A minibinder against a SpoVG family protein

The binder covers a stretch of β-strands and adjoining loops on a SpoVG family protein from Hyphomicrobiales, reaching the edge of a helix. This surface mixes methionine, leucine and tyrosine side chains with several arginines. All structures and effects on binding described here are computed estimates that have not been tested by experiment.

Target sequence: MKIQNLTPAAHPGGGTMTLIATFDLQITGDIRICGMRLLRAPDGRMLTYAPTALGGRRSVTFAPSTAAEITEAAANIYSEHVTANDTTSANAA

Starting binder: SKSFREIAREDTEDFRDIARENGDVIESDVVGIARIFAKEAGFSEKQFRILAEEFLRAFKEVRAQ

The two are predicted to dock like this:
């Protein structure tokens, strides 16, 4: 499975828990979950969860080991996006 | 008419799954998760407070198991 279309939050906010990105999860070549959430605690721990369907019902759940795998993959890609934005250096011509 | 607390209780099912999926979530995280849920649903601040209470209750139940 693969993380796709990870979008860092524009204004992640300042709380004890922050939504820092959304992303899509390609489970198989034919199945993709859109609108996954990546959250970060103030101490740096991260978690993910699937979006709630209209009307407040969960559309997808994950076993704990799978959820940890998804969180690690999303966190790695999020780091790449943040690092790329932070390292937009003004190299002198 | 349905009470908001009954609506909030249905949202605890999603939160219970998040807490089970993520064993390192601690109690101080729970209010922040409730805030994100409330913001996405367009809930008022009063509704958020009720939601946070229900999430905290659910968290304690999950951890007691």
């Amino acid at each position: 499975m693969k993380i796709q279309n990870l979008t860092p939050a524009a204004h992640p906010g300042g709380g004890t828990m922050t939504l820092i990105a959304t992303f899509d999860l390609q489970i198989t070549g034919d199945i993709r979950i859109c609108g996954m959430r990546l959250l970060r605690a103030p101490d740096g721990r991260m978690l993910t969860y699937a979006p709630t369907a209209l009307g407040g019902r969960r559309s997808v759940t994950f076993a704990p080991s799978t959820a940890a795998e998804i969180t690690e993959a999303a966190a790695n890609i999020y780091s790449e996006h943040v690092t790329a934005n932070d390292t937009t250096s003004a190299n002198a011509a | 008419s349905k009470s908001f607390r009954e609506i909030a209780r249905e949202d605890t099912e999603d939160f219970r799954d998040i807490a089970r999926e993520n064993g390192d979530v601690i109690e101080s995280d729970v209010v922040g998760i409730a805030r994100i849920f409330a913001k996405e649903a367009g809930f008022s601040e009063k509704q958020f407070r009720i939601l946070a209470e229900e999430f905290l209750r659910a968290f304690k139940e999950v951890r007691a198991q």

In the starting model, binder helix 1 sets D14, D17 and E21 against target R58, and I18 against target Y49. The following loop runs past target R45 and L47. Helix 2 lays I33 and I36 on the patch around target M17, while its D29 and E40 form salt bridges with target R45 and R37, respectively. All mutations are in the binder, and each mutant is compared with its parent, the best design up to that point.

1. E21L with G32T reduces predicted binding. In the parent, E21 of helix 1 pairs with target R58 and hydrogen-bonds to the backbone of target F62, and leucine can do neither. G32 of helix 2 only grazes target T16 and M17. The mutant cannot be placed reliably on the target, so the loss of polar contacts is only a plausible cause.

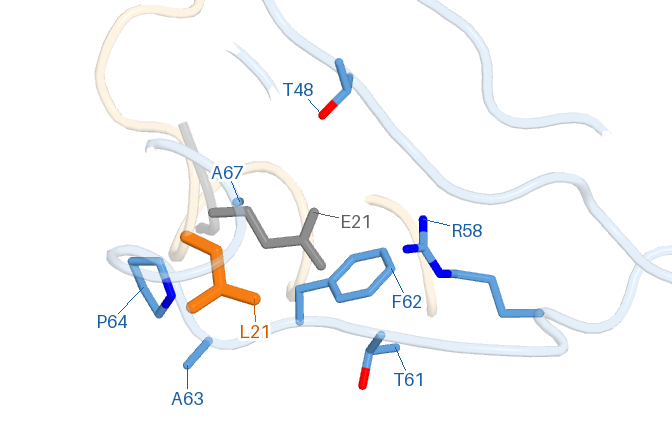
E21L laid onto the parent's pose, with the old side chain gray, the new one orange and target residues, including R58, F62 and A67, blue. Dashes in these pictures mark polar contacts in a single prediction; the text follows the consensus of the predictions, so the two can differ.

2. E21L with V25D is predicted to destabilize the complex. The same glutamate is removed, and a charge replaces a loop valine lying at the fringe of target R45 and L47. Again the binding geometry is uncertain. E21L is the common suspect in these two mutants, although neither tests it alone.

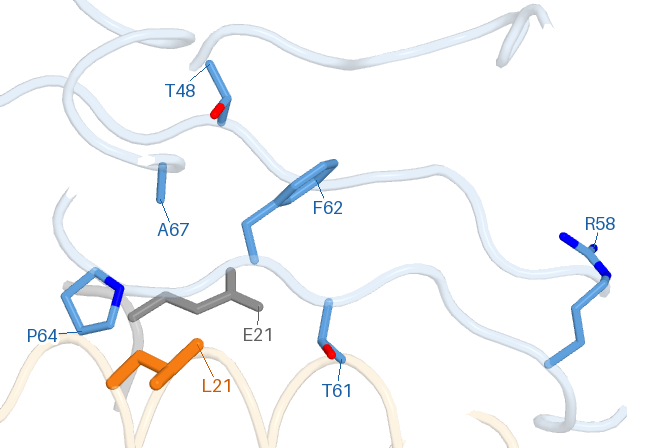
E21L near target R58, T61, F62 and A67.

3. With D29R and F37V, the modelled interface deteriorates. No dependable pose emerges, but the parent's helix 2 contacts suggest two costs. Arginine puts a positive charge where D29 pairs with target R45, and valine removes the aromatic ring that rests on target Y49.

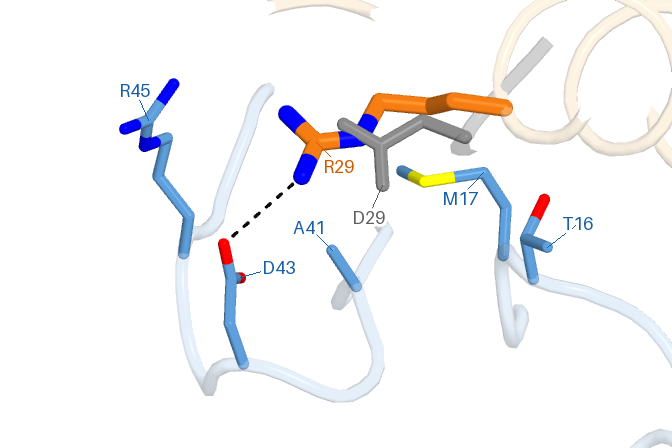
D29R beside target M17, D43 and R45.

4. D29L with E40W lowers predicted binding. These mutations remove the helix 2 carboxylates that pair with target R45 and R37. Hydrophobic side chains probably make poor substitutes opposite those arginines, though the model is too uncertain to show where they settle. The starting design remains the parent.

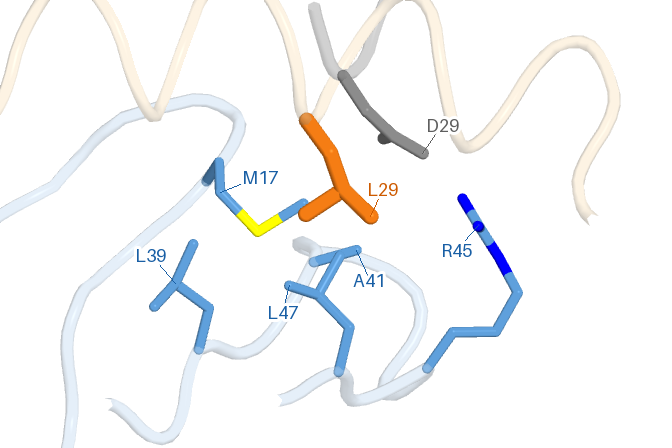
D29L laid onto the parent's pose, near target M17, R45 and L47.

5. With I26R and E54G, the modelled interface improves. Loop residue I26 leans on target R45; arginine keeps that contact and adds a salt bridge to target D43, which apparently outweighs the like charge of R45 nearby. Binder E10 also gains contact with target R57, and binder E21 with target T61. Position 54 in helix 3 has no lasting target contact before or after, so R26 is the likelier contributor, though it is not isolated. Both mutations are carried forward.

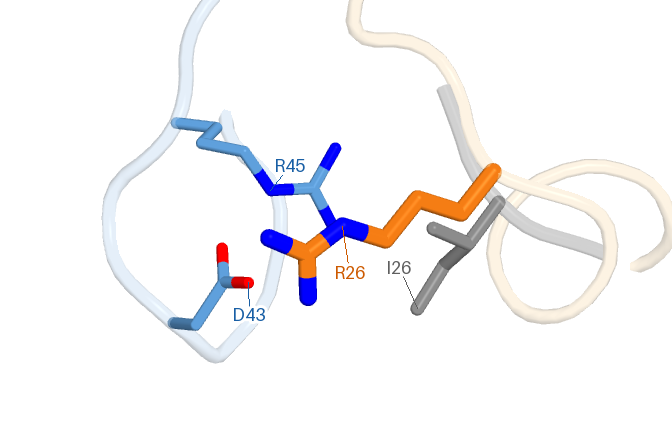
I26R with target D43 and R45.

6. D24N with I33M is predicted to stabilize the complex. In the loop, N24 retains the hydrogen bond from its backbone to target R45 and adds one to the backbone of target M46. In helix 2, I33 touches target M17, whereas the longer, flexible methionine also reaches L39 and L47, presumably filling this hydrophobic patch better. The gain comes despite loss of the salt bridge between binder D17 and target R58. This mutant becomes the parent.

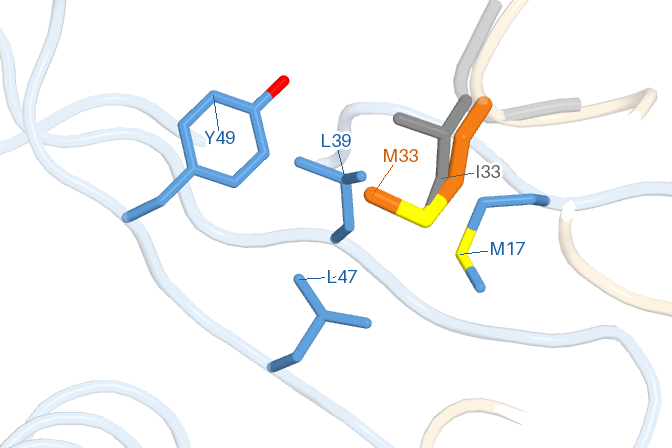
I33M among target M17, L39, L47 and Y49.

7. D29N with I36H sharply reduces predicted binding. Asparagine keeps the shape of D29 but lacks the charge that pairs with target R45. Histidine brings a polar ring to a position where isoleucine lies against the largely nonpolar patch around target M17 and L39. Either could be responsible, and the mutant has no trustworthy pose to distinguish them.

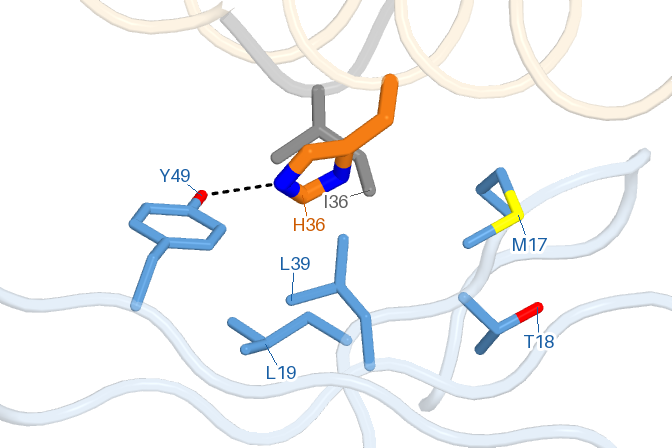
I36H facing target M17, T18, L19 and L39.

8. K2S with R20M leaves predicted binding essentially unchanged. Near the N-terminus, serine loses the hydrogen bond that K2 makes to the backbone of target G55, while binder D14 gains one to target T52. Position 20 in helix 1 only brushes target P64 with either side chain. Both positions seem peripheral, and neither mutation is kept.

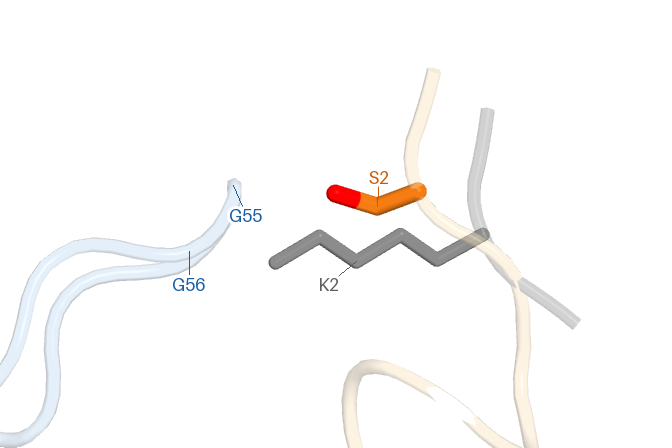
K2S near target G55 and G56.

9. D11Y with D14N greatly improves predicted binding. In helix 1, D11 has no persistent target contact, but tyrosine reaches target T52 and G56. N14 stays against target R58 and hydrogen-bonds to T52, in place of the bond from the D14 backbone to R58. The salt bridge with target R58 shifts from binder E21 to D17. A broad ring and a neighbouring amide appear to suit this target loop, although their shares cannot be separated. Both join the parent.

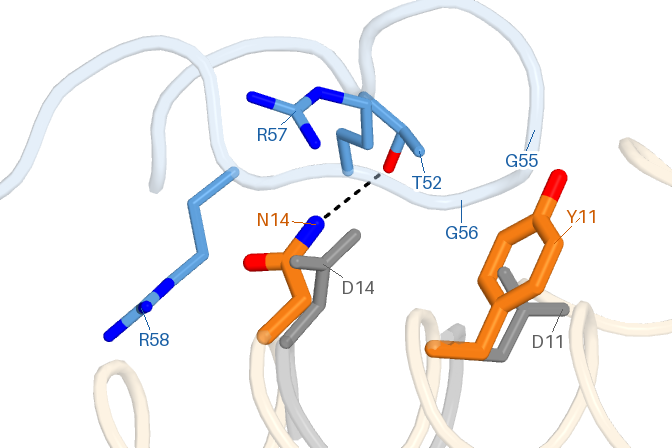
D11Y and D14N alongside target T52, G56, R57 and R58.

10. With G32Q and E40H, the modelled interface deteriorates markedly. In helix 2, glutamine makes closer contact than glycine with target T16 and M17 and hydrogen-bonds to the M17 backbone. Binder N14 also gains a bond to the backbone of target G56. Histidine, however, scarcely reaches target R37, and the E40 salt bridge disappears. That loss may outweigh the added contacts, or glutamine may carry a cost they do not reveal.

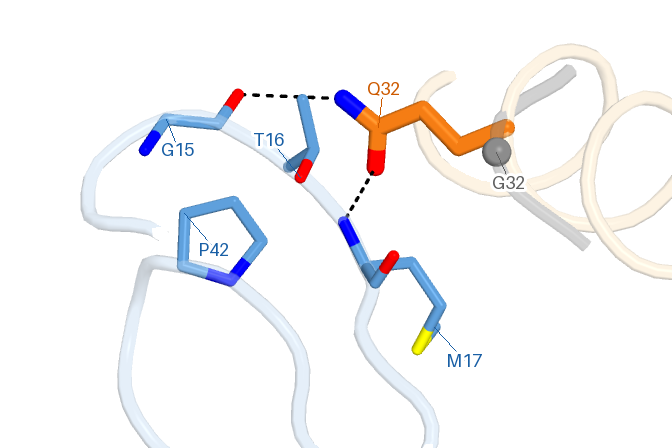
G32Q next to target G15, T16, M17 and P42.

11. E10N with A19L improves predicted binding. N10 in helix 1 lies against target G56 and R57, as the glutamate does, and adds a hydrogen bond to the backbone of target G55. Unlike a carboxylate, an amide can donate to a backbone carbonyl, which may explain the fit. Position 19, in the same helix, makes no sustained target contact, so any contribution from leucine is probably indirect. Both mutations are retained.

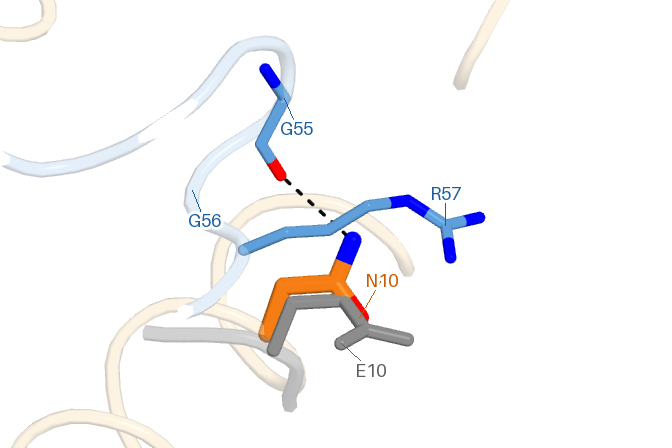
E10N beside target G55, G56 and R57.

12. N22W with F37V is predicted to destabilize the complex strongly. In the parent, loop residue N22 touches target L47 and hydrogen-bonds to the backbone of target T48. Tryptophan rests on target T48 and A67 without that bond. V37 still meets target Y49, while binder M33 trades contact with target L39 for Y49. The missing bond and the rearranged hydrophobic packing are both plausible causes.

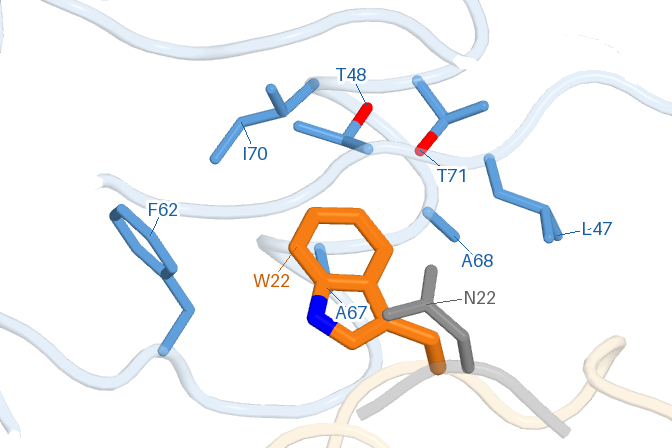
N22W among target L47, T48, F62 and A67.

13. N10E with N24F greatly reduces predicted binding. Restoring glutamate removes the bond to target G55. F24 keeps its backbone bond to target R45 and lies against R45, M46 and L47, but loses the bond to the M46 backbone. Nearby, binder N22 loses its bond to target T48. The extra nonpolar contact does not seem to compensate for these hydrogen bonds.

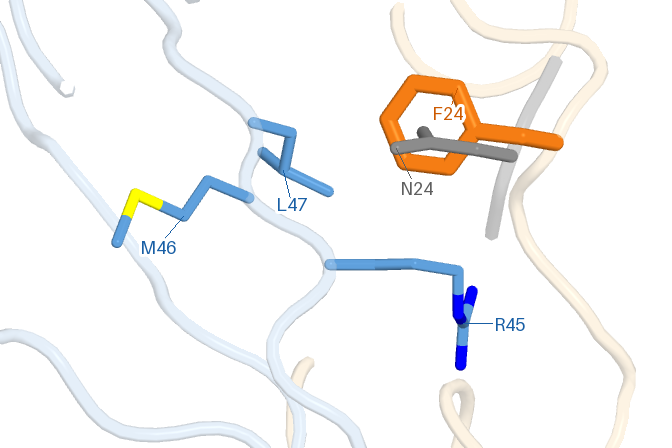
N24F against target R45, M46 and L47.

14. With N24R and R26F, the modelled interface deteriorates. R24 retains only its backbone bond to target R45, and the bond from binder N22 to target T48 is again lost. F26 still rests on target R45 but cannot form a salt bridge with D43. The likely cost is the loop's weaker polar attachment to target D43, M46 and T48.

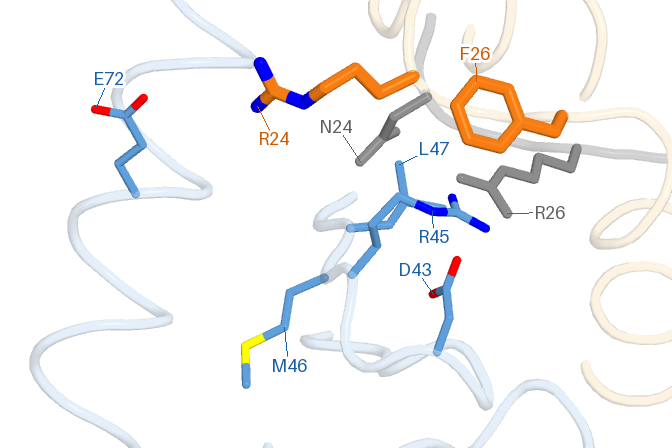
N24R and R26F near target D43, R45, M46 and L47.

15. E21Q with V25Y causes a large drop in predicted binding. Q21 preserves the glutamate's contacts with target T61 and F62, including the backbone hydrogen bond. Y25 reaches further than valine, lying on target L47 and bonding to the T48 backbone. Binder N22 loses those same contacts, and binder N24 loses its bond to target M46. Tyrosine thus appears to displace its loop neighbours, though the lost charge at position 21 may also matter.

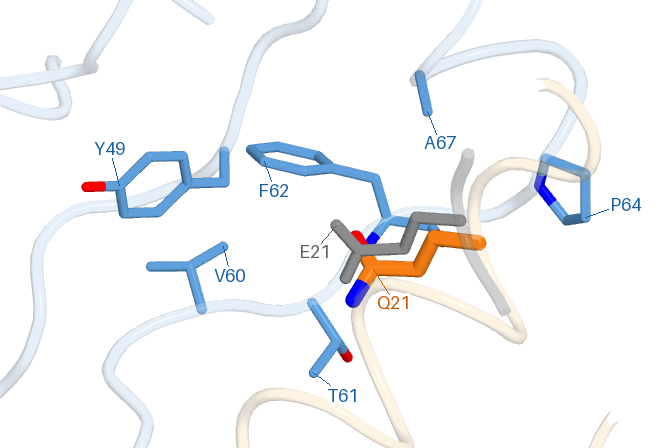
E21Q with target T61, F62, P64 and A67.

16. N24Y with S28N is predicted to destabilize the complex substantially. Y24 keeps the hydrogen bonds to target R45 and M46 and adds packing against M46 and L47, while position 28 in helix 2 forms no consistent target contact. Binder N22, however, loses its hold on target L47 and T48. Every mutant with a large residue at position 24 loses that T48 bond, suggesting that bulk here disturbs the loop.

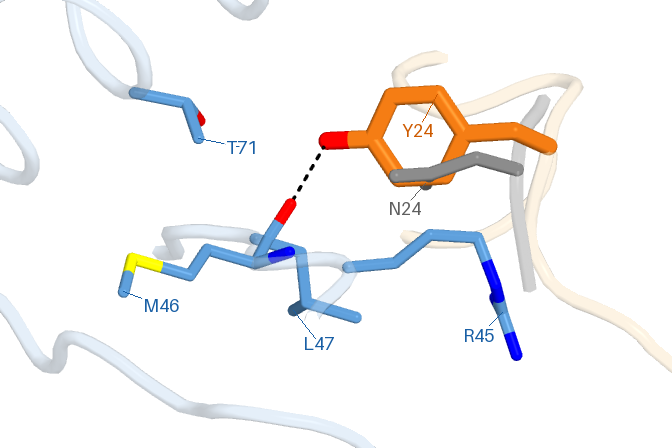
N24Y near target R45, M46, L47 and T71.

17. With V25R and I36V, the modelled interface deteriorates severely. R25 contacts target L47 but brings a positive charge close to target R45, without the offsetting salt bridge that binder R26 makes. Binder N24 also loses its bond to target M46. In helix 2, the shorter V36 keeps target L39 but no longer reaches M17 or T18. Repulsion and thinner packing may both contribute.

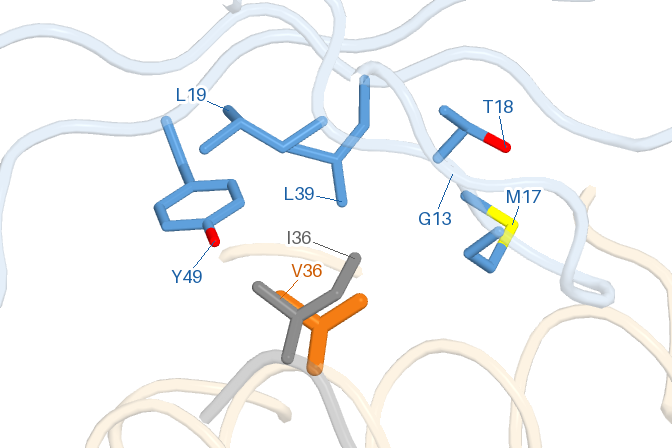
I36V facing target M17, T18, L19 and L39.

The best design overall is mutant 11, which carries E10N, D11Y, D14N, A19L, D24N, I26R, I33M and E54G. Its interface is modelled with confidence, and its predicted binding is far better than that of the starting design.

Final binder: SKSFREIARNYTENFRDILRENGNVRESDVVGMARIFAKEAGFSEKQFRILAEGFLRAFKEVRAQ

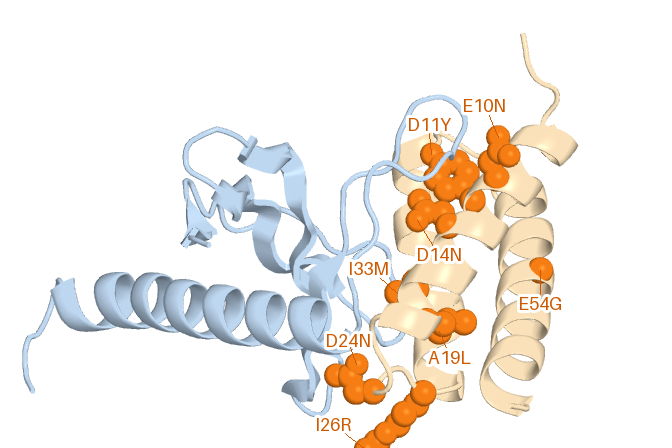
The whole final complex, with the target pale blue, the binder pale orange and side chains that differ from the start shown as orange spheres.

For helix 1, the predictions favor neutral hydrogen-bonding side chains and an aromatic ring against the target loop from T52 to R58, supplied by binder N10, N14 and Y11. Further along, binder D17 pairs with target R58 and E21 bonds to the backbone of target F62. In the binder loop, they favor small amides at positions 22 and 24, bonded to the target backbone at T48 and M46, a small residue such as valine at 25, and an arginine at 26 that reaches target D43. In helix 2, they favor hydrophobic M33, I36 and F37 over target M17, L39, L47 and Y49, flanked by acids at binder positions 29 and 40 for target R45 and R37.

The models disfavor bulky replacements at binder positions 22, 24 and 25, removal of the acids at 21, 29 and 40, a smaller or polar residue at 36, and a smaller one at 37. Added packing tends not to pay when a salt bridge or a bond to the target backbone is lost alongside it. Because the mutations come in pairs, each preference at a single position remains an inference.